Designing a minibinder against an ISAs1 family transposase

The binder covers a long surface on an ISAs1 family transposase from Micromonospora. This surface includes two separate strands, nearby hydrophobic side chains, and helices and loops bearing acidic and aromatic residues. All structures here are computer models, so every effect on binding is a prediction rather than a measurement.

Target sequence: MPMLDTLDLAGAVITADALHTQREHARWLVEKKAGYVFVVKGNQKHLYRQVKALPWAKIPILDQTHDRGHGRHDIRRLQTVTCLGPLALDFPHASQALRIRRRRYNPATDRWSTITVYAITNLTAEQADPAELADWLRGHWSIEVLHHIRDTTYREDASRL

Starting binder, 63 residues: MSRNERIERYLYRHGLNAYVGRRDPARRRRRRRRRGERPTPYVDRDGRELYYRDARGRVRRWR

Predicted starting complex, target first:
Amino acid sequence: MPMLDTLDLAGAVITADALHTQREHARWLVEKKAGYVFVVKGNQKHLYRQVKALPWAKIPILDQTHDRGHGRHDIRRLQTVTCLGPLALDFPHASQALRIRRRRYNPATDRWSTITVYAITNLTAEQADPAELADWLRGHWSIEVLHHIRDTTYREDASRL
Amino acid sequence: MSRNERIERYLYRHGLNAYVGRRDPARRRRRRRRRGERPTPYVDRDGRELYYRDARGRVRRWR
């Protein structure tokens, strides 16, 4: 598309939900020298199984944030691991896999809930540290893309408790 | 309209409901200067064994 050729994506980091067409988007973004951070959901069965099969139990938490507000506690724990080759991650230019575990305490109900989210990125550990990755994903969720779709895509939050 | 908003709108029209961030080289420089920061692990091509690079760049098995 002619408009795409005029957009400067170099240095940009694109976060998005996993859709079945994301392989072509990933190739295009890398051609434009952009980074991607794509959330992986069960609708991409092969990729989802590969990411879940990684040895997460041995991977340390590399970033953690604790947010308090309005009587709520939000704890987000990020694990990252670099994957060397398509047998670990079969996705264009994939370099790292991420697991984000979000725990929320609601004092009104005295309940904890936990959501696990998987993602992949073409950025190497040298290009993006765990805190940067967490910040970009937090920005993504702040526009309500993952949890409360308000547009023409999915209305349901796949990570709903 | 900002550059990021133009990118977001374009990606949305093409099936990506996307947030646009940007890398900050100064942030990575500050991060690299911290002592005691845990190494970033990696898996081999099969995704079975964990390794890391120590401060001198040597590959070591994650235990």

The binder's first strand pairs with target Val13 and Thr15, and its second with target Thr82. Its first helix lies against leucines near the target's N-terminus, while its arginine-rich second helix faces target Asp129 and Asp135. Each design mutates the working design, the best so far, which is initially this starting binder.

Mutating aspartate 24 to asparagine and arginine 45 to tyrosine leaves predicted binding about the same. Both sit in binder loops. Asn24 rests against target Asp135, where the aspartate had no steady contact, while Tyr45 gives up a backbone hydrogen bond to target Ala88 and only grazes target Pro86 and its neighbors. Neither mutation is kept.

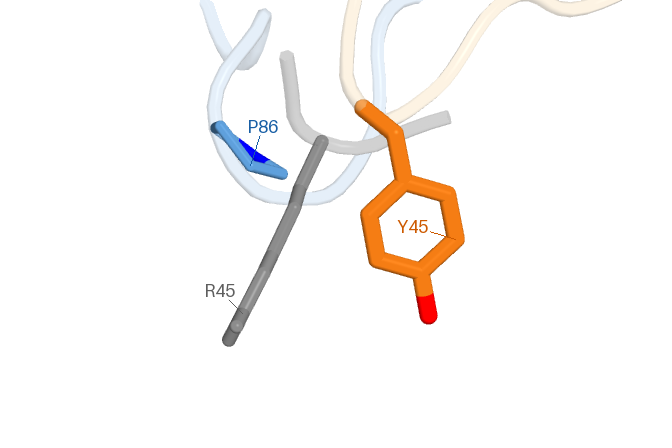
Arginine 45 to tyrosine near target Pro86, with the old binder laid onto the new pose, the old side chain gray, the new one orange and target residues blue. The close-ups each come from a single predicted structure, whose polar contacts are dashed; the text goes by what most predictions agree on, which may be fewer bonds.

Tyrosine 42 to leucine with leucine 50 to arginine gives a predicted loss. In the binder's second strand, Tyr42 lies on target Thr82 and Leu84; in its third, Leu50 lies on target Pro55, Lys58 and Ile59. The variant cannot be placed reliably, but losing a broad ring or bringing positive charge near that lysine could be costly.

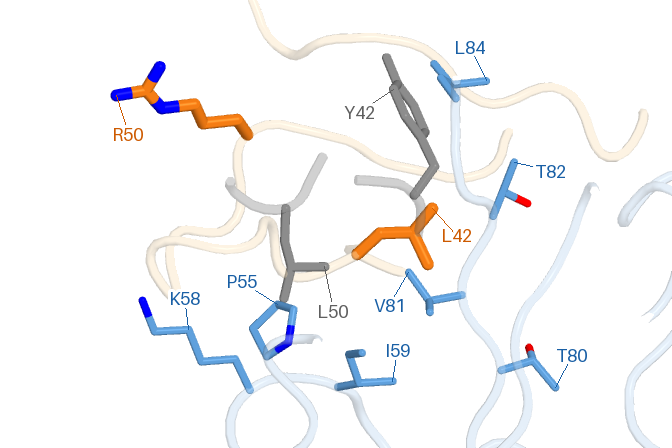
Tyrosine 42 to leucine and leucine 50 to arginine, laid onto the earlier pose, with target Pro55, Lys58, Ile59, Thr82 and Leu84.

Leucine 16 to isoleucine with threonine 40 to isoleucine gives a predicted gain. Both are binder loop residues. Ile16 touches target Ala16 and His25 more lightly than the leucine does, while Ile40 keeps the contact with target Ala125, and binder Pro41 now reaches target Val81. Replacing a hydroxyl with hydrocarbon may suit the alanine, though neither mutation is tested alone. This becomes the working design.

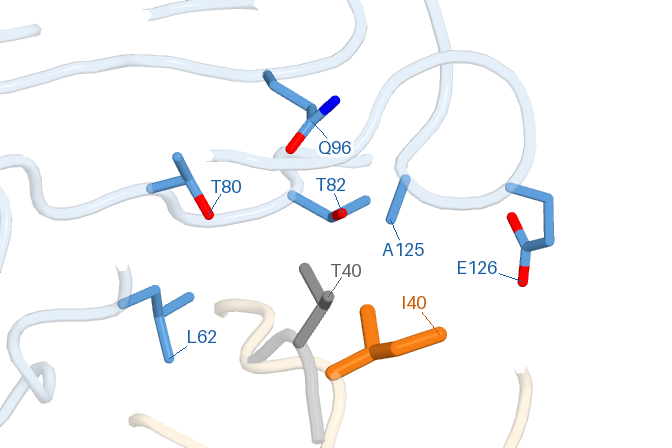
Threonine 40 to isoleucine, with target Leu62, Thr82 and Ala125.

Combining tyrosine 10 to phenylalanine with aspartate 44 to leucine brings a predicted loss. In the working design, Tyr10 of the first helix rests on target Leu4 and Leu7, and loop residue Asp44 skims target Ala88. With no dependable model of the variant complex, the contacts cannot explain the result.

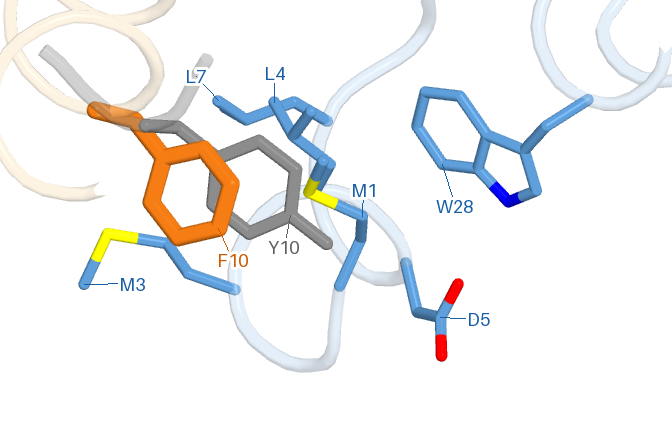
Tyrosine 10 to phenylalanine, with target Leu4, Leu7 and Trp28.

Arginine 23 to proline with proline 41 to isoleucine brings a large predicted gain. In the loop after the binder's first strand, Pro23 keeps the arginine's contact with target Trp136 and adds target Val13. Proline's compact ring plausibly suits these nonpolar partners and stiffens the loop. In the second strand, Ile41 keeps the backbone pairing with target Thr82 but trades target Leu62 and Val81 for Pro60. Binder Arg22 and Asp24 also gain hydrogen bonds, to target Ala10 and Glu132 respectively. The mutations share the credit and both enter the working design.

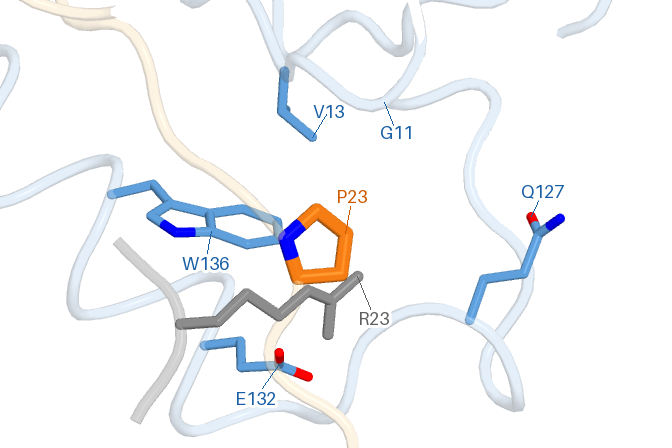
Arginine 23 to proline, with the old binder laid onto the new pose, near target Val13 and Trp136.

The next design takes arginine 31 to histidine, tyrosine 42 to arginine and aspartate 46 to asparagine, for a large predicted loss. Beforehand, Arg31 in the second helix forms a salt bridge with target Asp129, Tyr42 covers target Thr82 and Leu84, and loop residue Asp46 brushes target Leu87. No reliable pose emerges. A shorter, mostly neutral histidine would struggle to keep the bridge, and arginine may be a poor cover for the leucine.

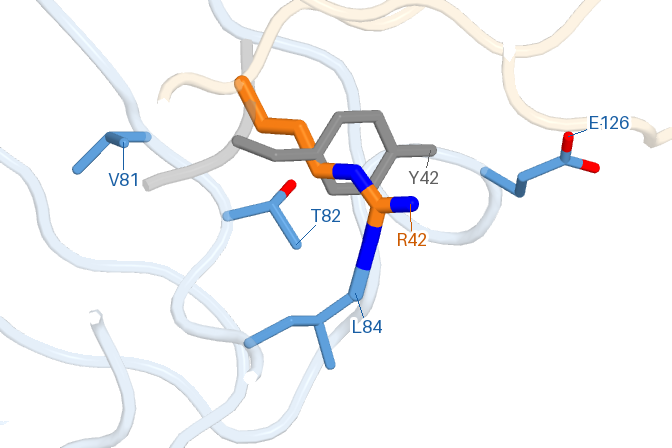
Tyrosine 42 to arginine, with target Thr82, Leu84 and Glu126.

A design with glutamate 8 to arginine, isoleucine 16 to leucine and proline 23 to arginine shows a large predicted loss. It reverses a charge in the first helix, where Glu8 just reaches target Ile143. It also undoes two earlier mutations, replacing Ile16, now against target His20, and Pro23 on target Val13 and Trp136. The pose is uncertain, and the cost cannot be divided among the three.

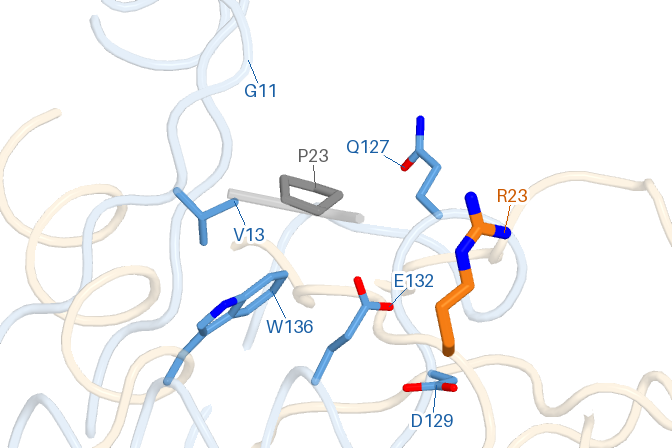
Proline 23 to arginine, laid onto the earlier pose, near target Val13 and Trp136.

Alanine 18 to leucine with arginine 28 to alanine produces a large predicted loss. Binder Ala18 sits in a loop close to target Ile14, Thr15, His140 and Ile143, where leucine might be crowded. Arg28, in the second helix, makes a salt bridge with target Glu132 and a hydrogen bond to the backbone of target Gln127, and alanine can make neither. Both explanations are tentative, since the variant has no trustworthy pose.

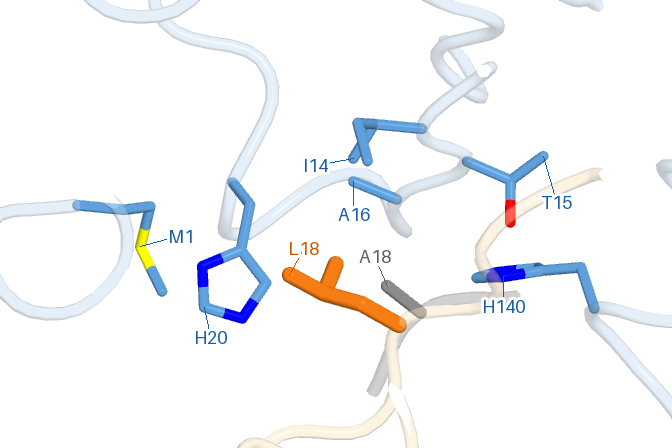
Alanine 18 to leucine, with target Ile14, Thr15 and His140.

With tyrosine 10 to phenylalanine and leucine 11 to valine, the result is a large predicted loss. The binder adopts a different pose: these first-helix positions leave the target's N-terminal segment, including Leu4, with Phe10 landing on target Pro86 and Leu87 and Val11 on target Pro55 and Lys58. Valine is shorter and less suited to helices, which may weaken the original fit.

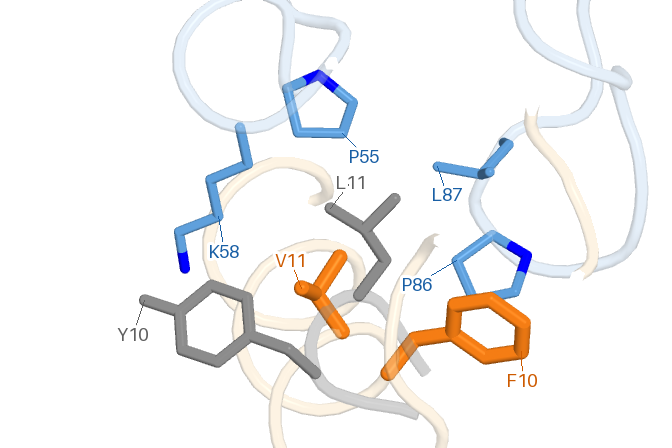
Tyrosine 10 to phenylalanine and leucine 11 to valine, with the old binder laid onto the new pose, near target Pro55, Lys58, Pro86 and Leu87.

Arginine 22 to lysine with arginine 45 to glutamate makes little predicted difference. Lys22 loses the arginine's hydrogen bond to the backbone of target Ala10, while Glu45 keeps the bond to target Ala88. That bond joins two backbones, which may be why reversing the side chain's charge is tolerated. Neither mutation is kept.

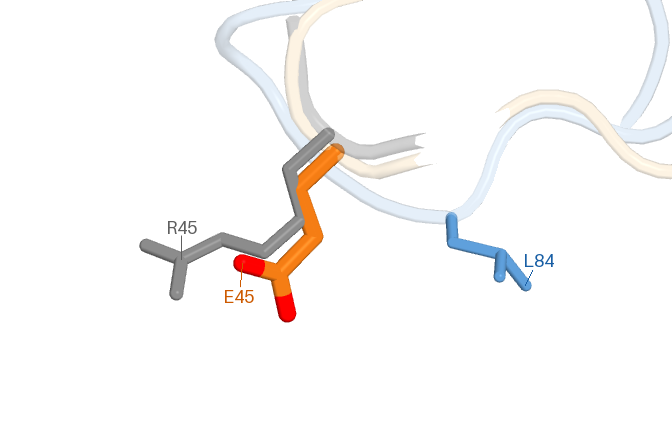
Arginine 45 to glutamate, near target Leu84.

Glycine 21 to serine, arginine 22 to glutamine and glutamate 37 to isoleucine together yield a predicted gain. Ser21 preserves the first strand's pairing with target Val13, and now touches and hydrogen bonds to target Trp136. Gln22 gives up the bond to target Ala10, and loop position 37 has no steady contact before or after. Serine's small polar side chain is the most visible explanation, though it is not isolated. All three join the working design.

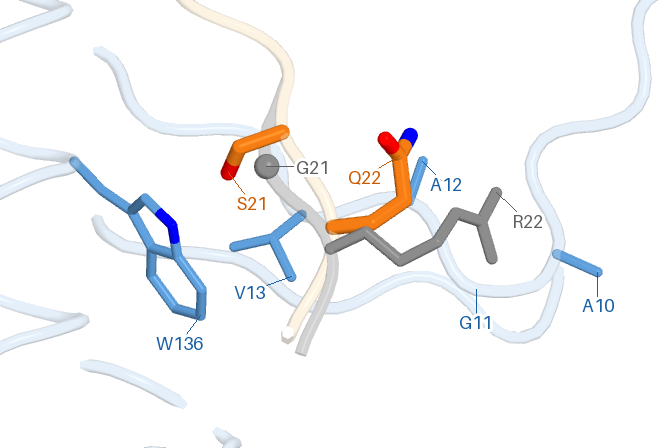
Glycine 21 to serine and arginine 22 to glutamine, with target Ala10, Val13 and Trp136.

Changing tyrosine 19 to lysine, isoleucine 41 to leucine and valine 43 to serine causes a large predicted loss. In the first strand, Lys19 still pairs with target Thr15 but loses the ring's contact with target Trp136. In the second, Leu41 and Ser43 no longer pair with the target backbone, and Ser43 leaves the patch that valine covers, formed by target Leu54, Pro55, Val81 and Cys83. Removing two branched, strand-favoring residues may loosen this pairing.

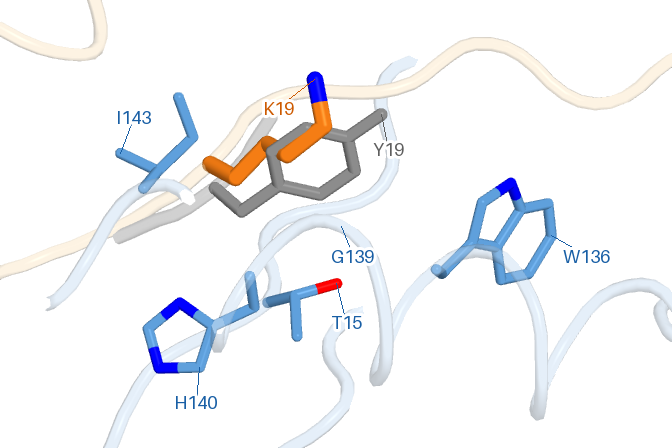
Tyrosine 19 to lysine, with target Thr15, Trp136, His140 and Ile143.

Predicted binding holds about level with tyrosine 10 to phenylalanine and asparagine 17 to aspartate. Phe10 stays on target Leu7, suggesting that the hydroxyl is dispensable. In the binder loop, Asp17 has a similar shape to asparagine and keeps its hydrogen bond to target His147. The working design stays as it is.

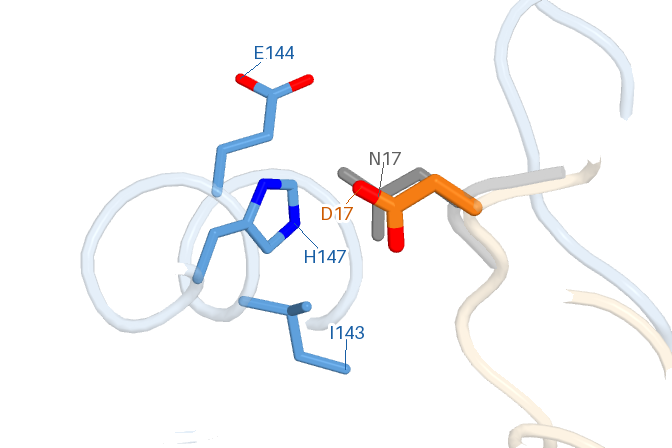
Asparagine 17 to aspartate, with target Ile143, Glu144 and His147.

Tyrosine 10 to phenylalanine with aspartate 44 to leucine, now on the current working design, gives a predicted loss. Phe10 touches target Met3 and Leu4 as well as Leu7, and Leu44 settles on target Leu84. However, binder Val43 loses target Leu54, and binder Arg45 loses its bond to target Ala88. New hydrophobic contact may come at the expense of the neighbors' fit.

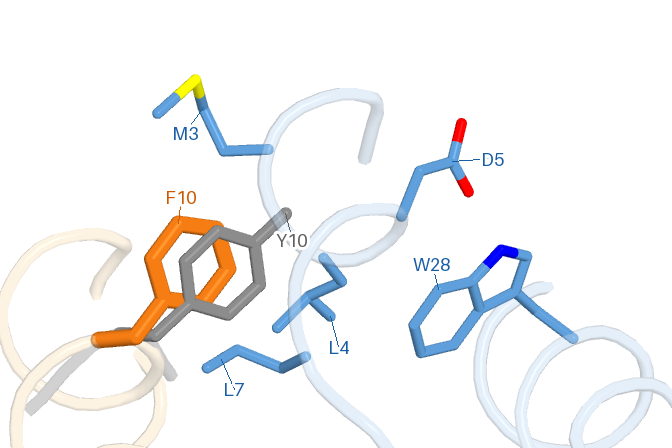
Tyrosine 10 to phenylalanine, with target Met3, Leu4 and Leu7.

Pairing tyrosine 10 to phenylalanine with aspartate 24 to asparagine gives no appreciable predicted change. Phe10 lies on target Leu4 and Leu7, and Asn24 keeps the hydrogen bond to target Glu132, which uses the binder's backbone and so need not depend on the side chain. Neither mutation is carried forward.

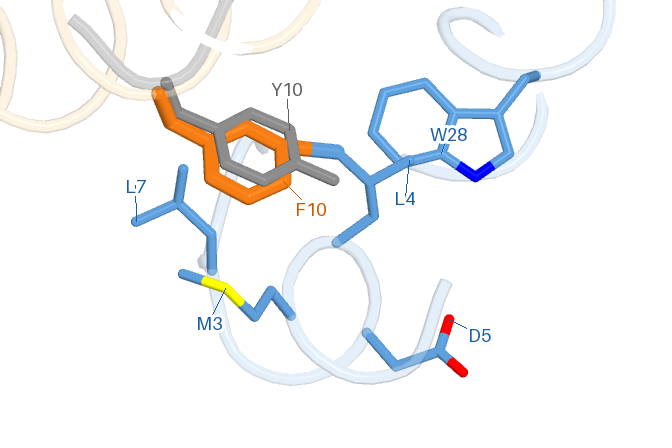
Tyrosine 10 to phenylalanine, near target Leu4, Leu7 and Trp28.

Aspartate 24 to asparagine with aspartate 44 to leucine results in a predicted loss. Asn24 holds its bond to target Glu132, while Leu44 again moves onto target Leu84 and the bond between binder Arg45 and target Ala88 disappears. Since Phe10 and Asn24 are tolerated together, Leu44 is the likely cause in both pairings. It may reshape the loop, because the first design loses that same bond without penalty.

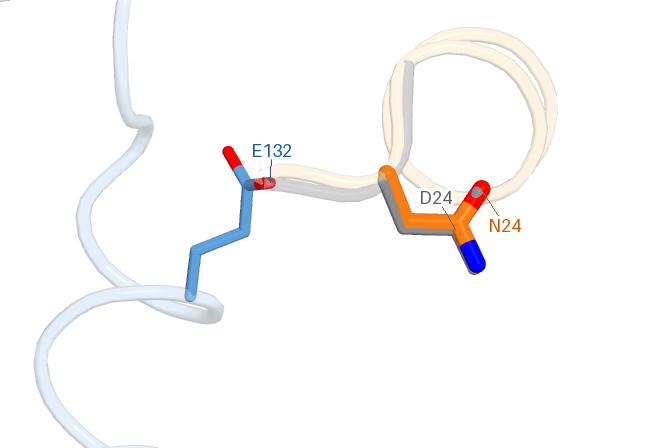
Aspartate 24 to asparagine, near target Glu132.

For aspartate 24 to asparagine with valine 43 to aspartate, the predicted loss is large. Asn24 behaves as before, but Asp43 leaves the hydrophobic patch and loses the backbone pairing with target Thr82 and Leu84. Burying a carboxylate among nonpolar side chains is costly, which probably drives it away.

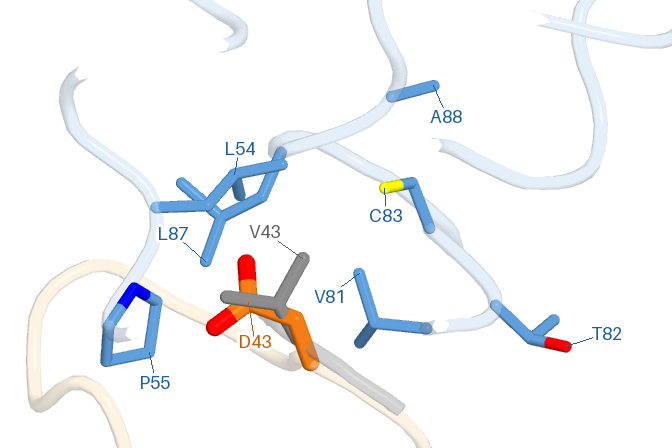
Valine 43 to aspartate, with target Leu54, Pro55, Val81 and Cys83.

Valine 43 to aspartate with aspartate 44 to leucine also gives a large predicted loss. Asp43 rests only on target Leu84, and Leu44 merely skims target Leu54, Cys83 and Leu84. The binder's salt bridges to target Asp63 and Asp129 go too. A hydrophobic side chain one position along apparently cannot replace the valine.

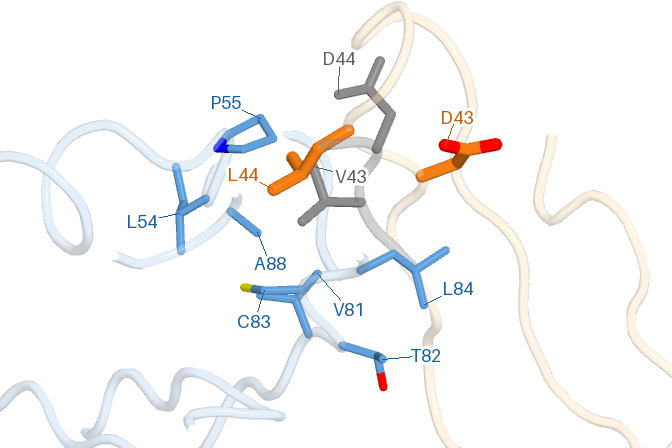
Valine 43 to aspartate and aspartate 44 to leucine, with target Leu54, Val81, Cys83 and Leu84.

Asparagine 17 to aspartate with valine 43 to aspartate shows a large predicted loss. Asp17 retains its bond to target His147, while Asp43 again abandons the patch and the strand pairing. Because Asp17 is tolerated in an earlier design, position 43 is the likely cause.

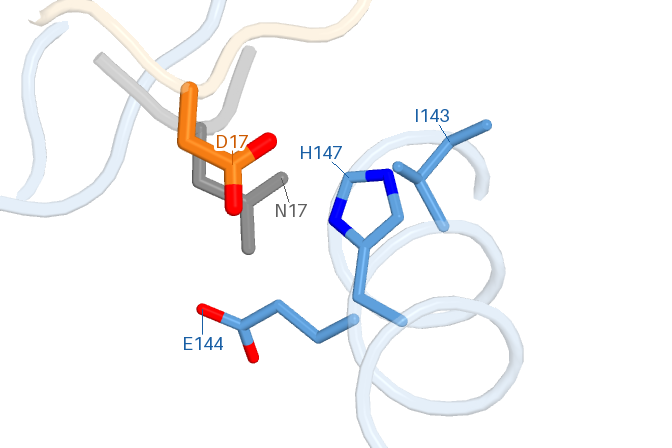
Asparagine 17 to aspartate, near target Ile143 and His147.

The best design overall carries Ile16, Ser21, Gln22, Pro23, Ile37, Ile40 and Ile41. It shows a large predicted gain over the starting binder, and its interface is modeled with confidence.

Final binder: MSRNERIERYLYRHGINAYVSQPDPARRRRRRRRRGIRPIIYVDRDGRELYYRDARGRVRRWR

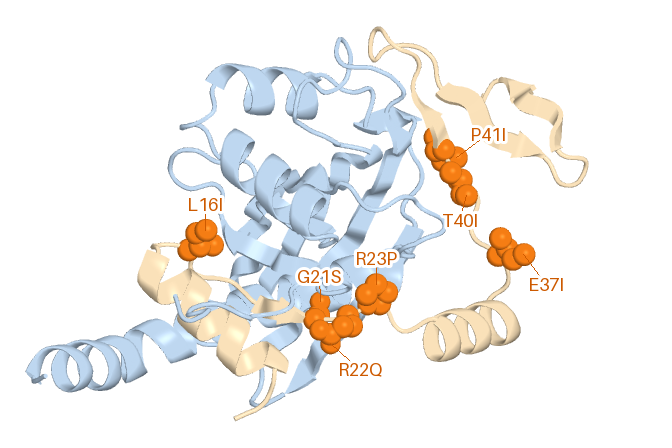
The whole final complex, with the target pale blue, the binder pale orange and side chains that differ from the start as orange spheres.

The predictions favor a binder that pairs with both target strands, through binder positions 19 and 21 on one side and 41 and 43 on the other. The clearest preference is for a branched hydrophobic residue at 43, with valine covering target Leu54, Pro55, Val81 and Cys83. Around target Trp136, they favor an aromatic ring at binder position 19, a small hydrogen-bonding serine at 21 and proline at 23, although each is tested only alongside other mutations.

With the same caution, the models favor isoleucines at binder positions 16, 40 and 41, leucines at 11 and 50, tyrosine at 42, and arginines at 28 and 31 facing target Glu132 and Asp129. They accept tyrosine or phenylalanine at 10, aspartate or asparagine at 17 and 24, and varied side chains at 45. They argue against leucine at 44 and, most strongly, against placing a charged aspartate at 43, opposite the target's hydrophobic patch.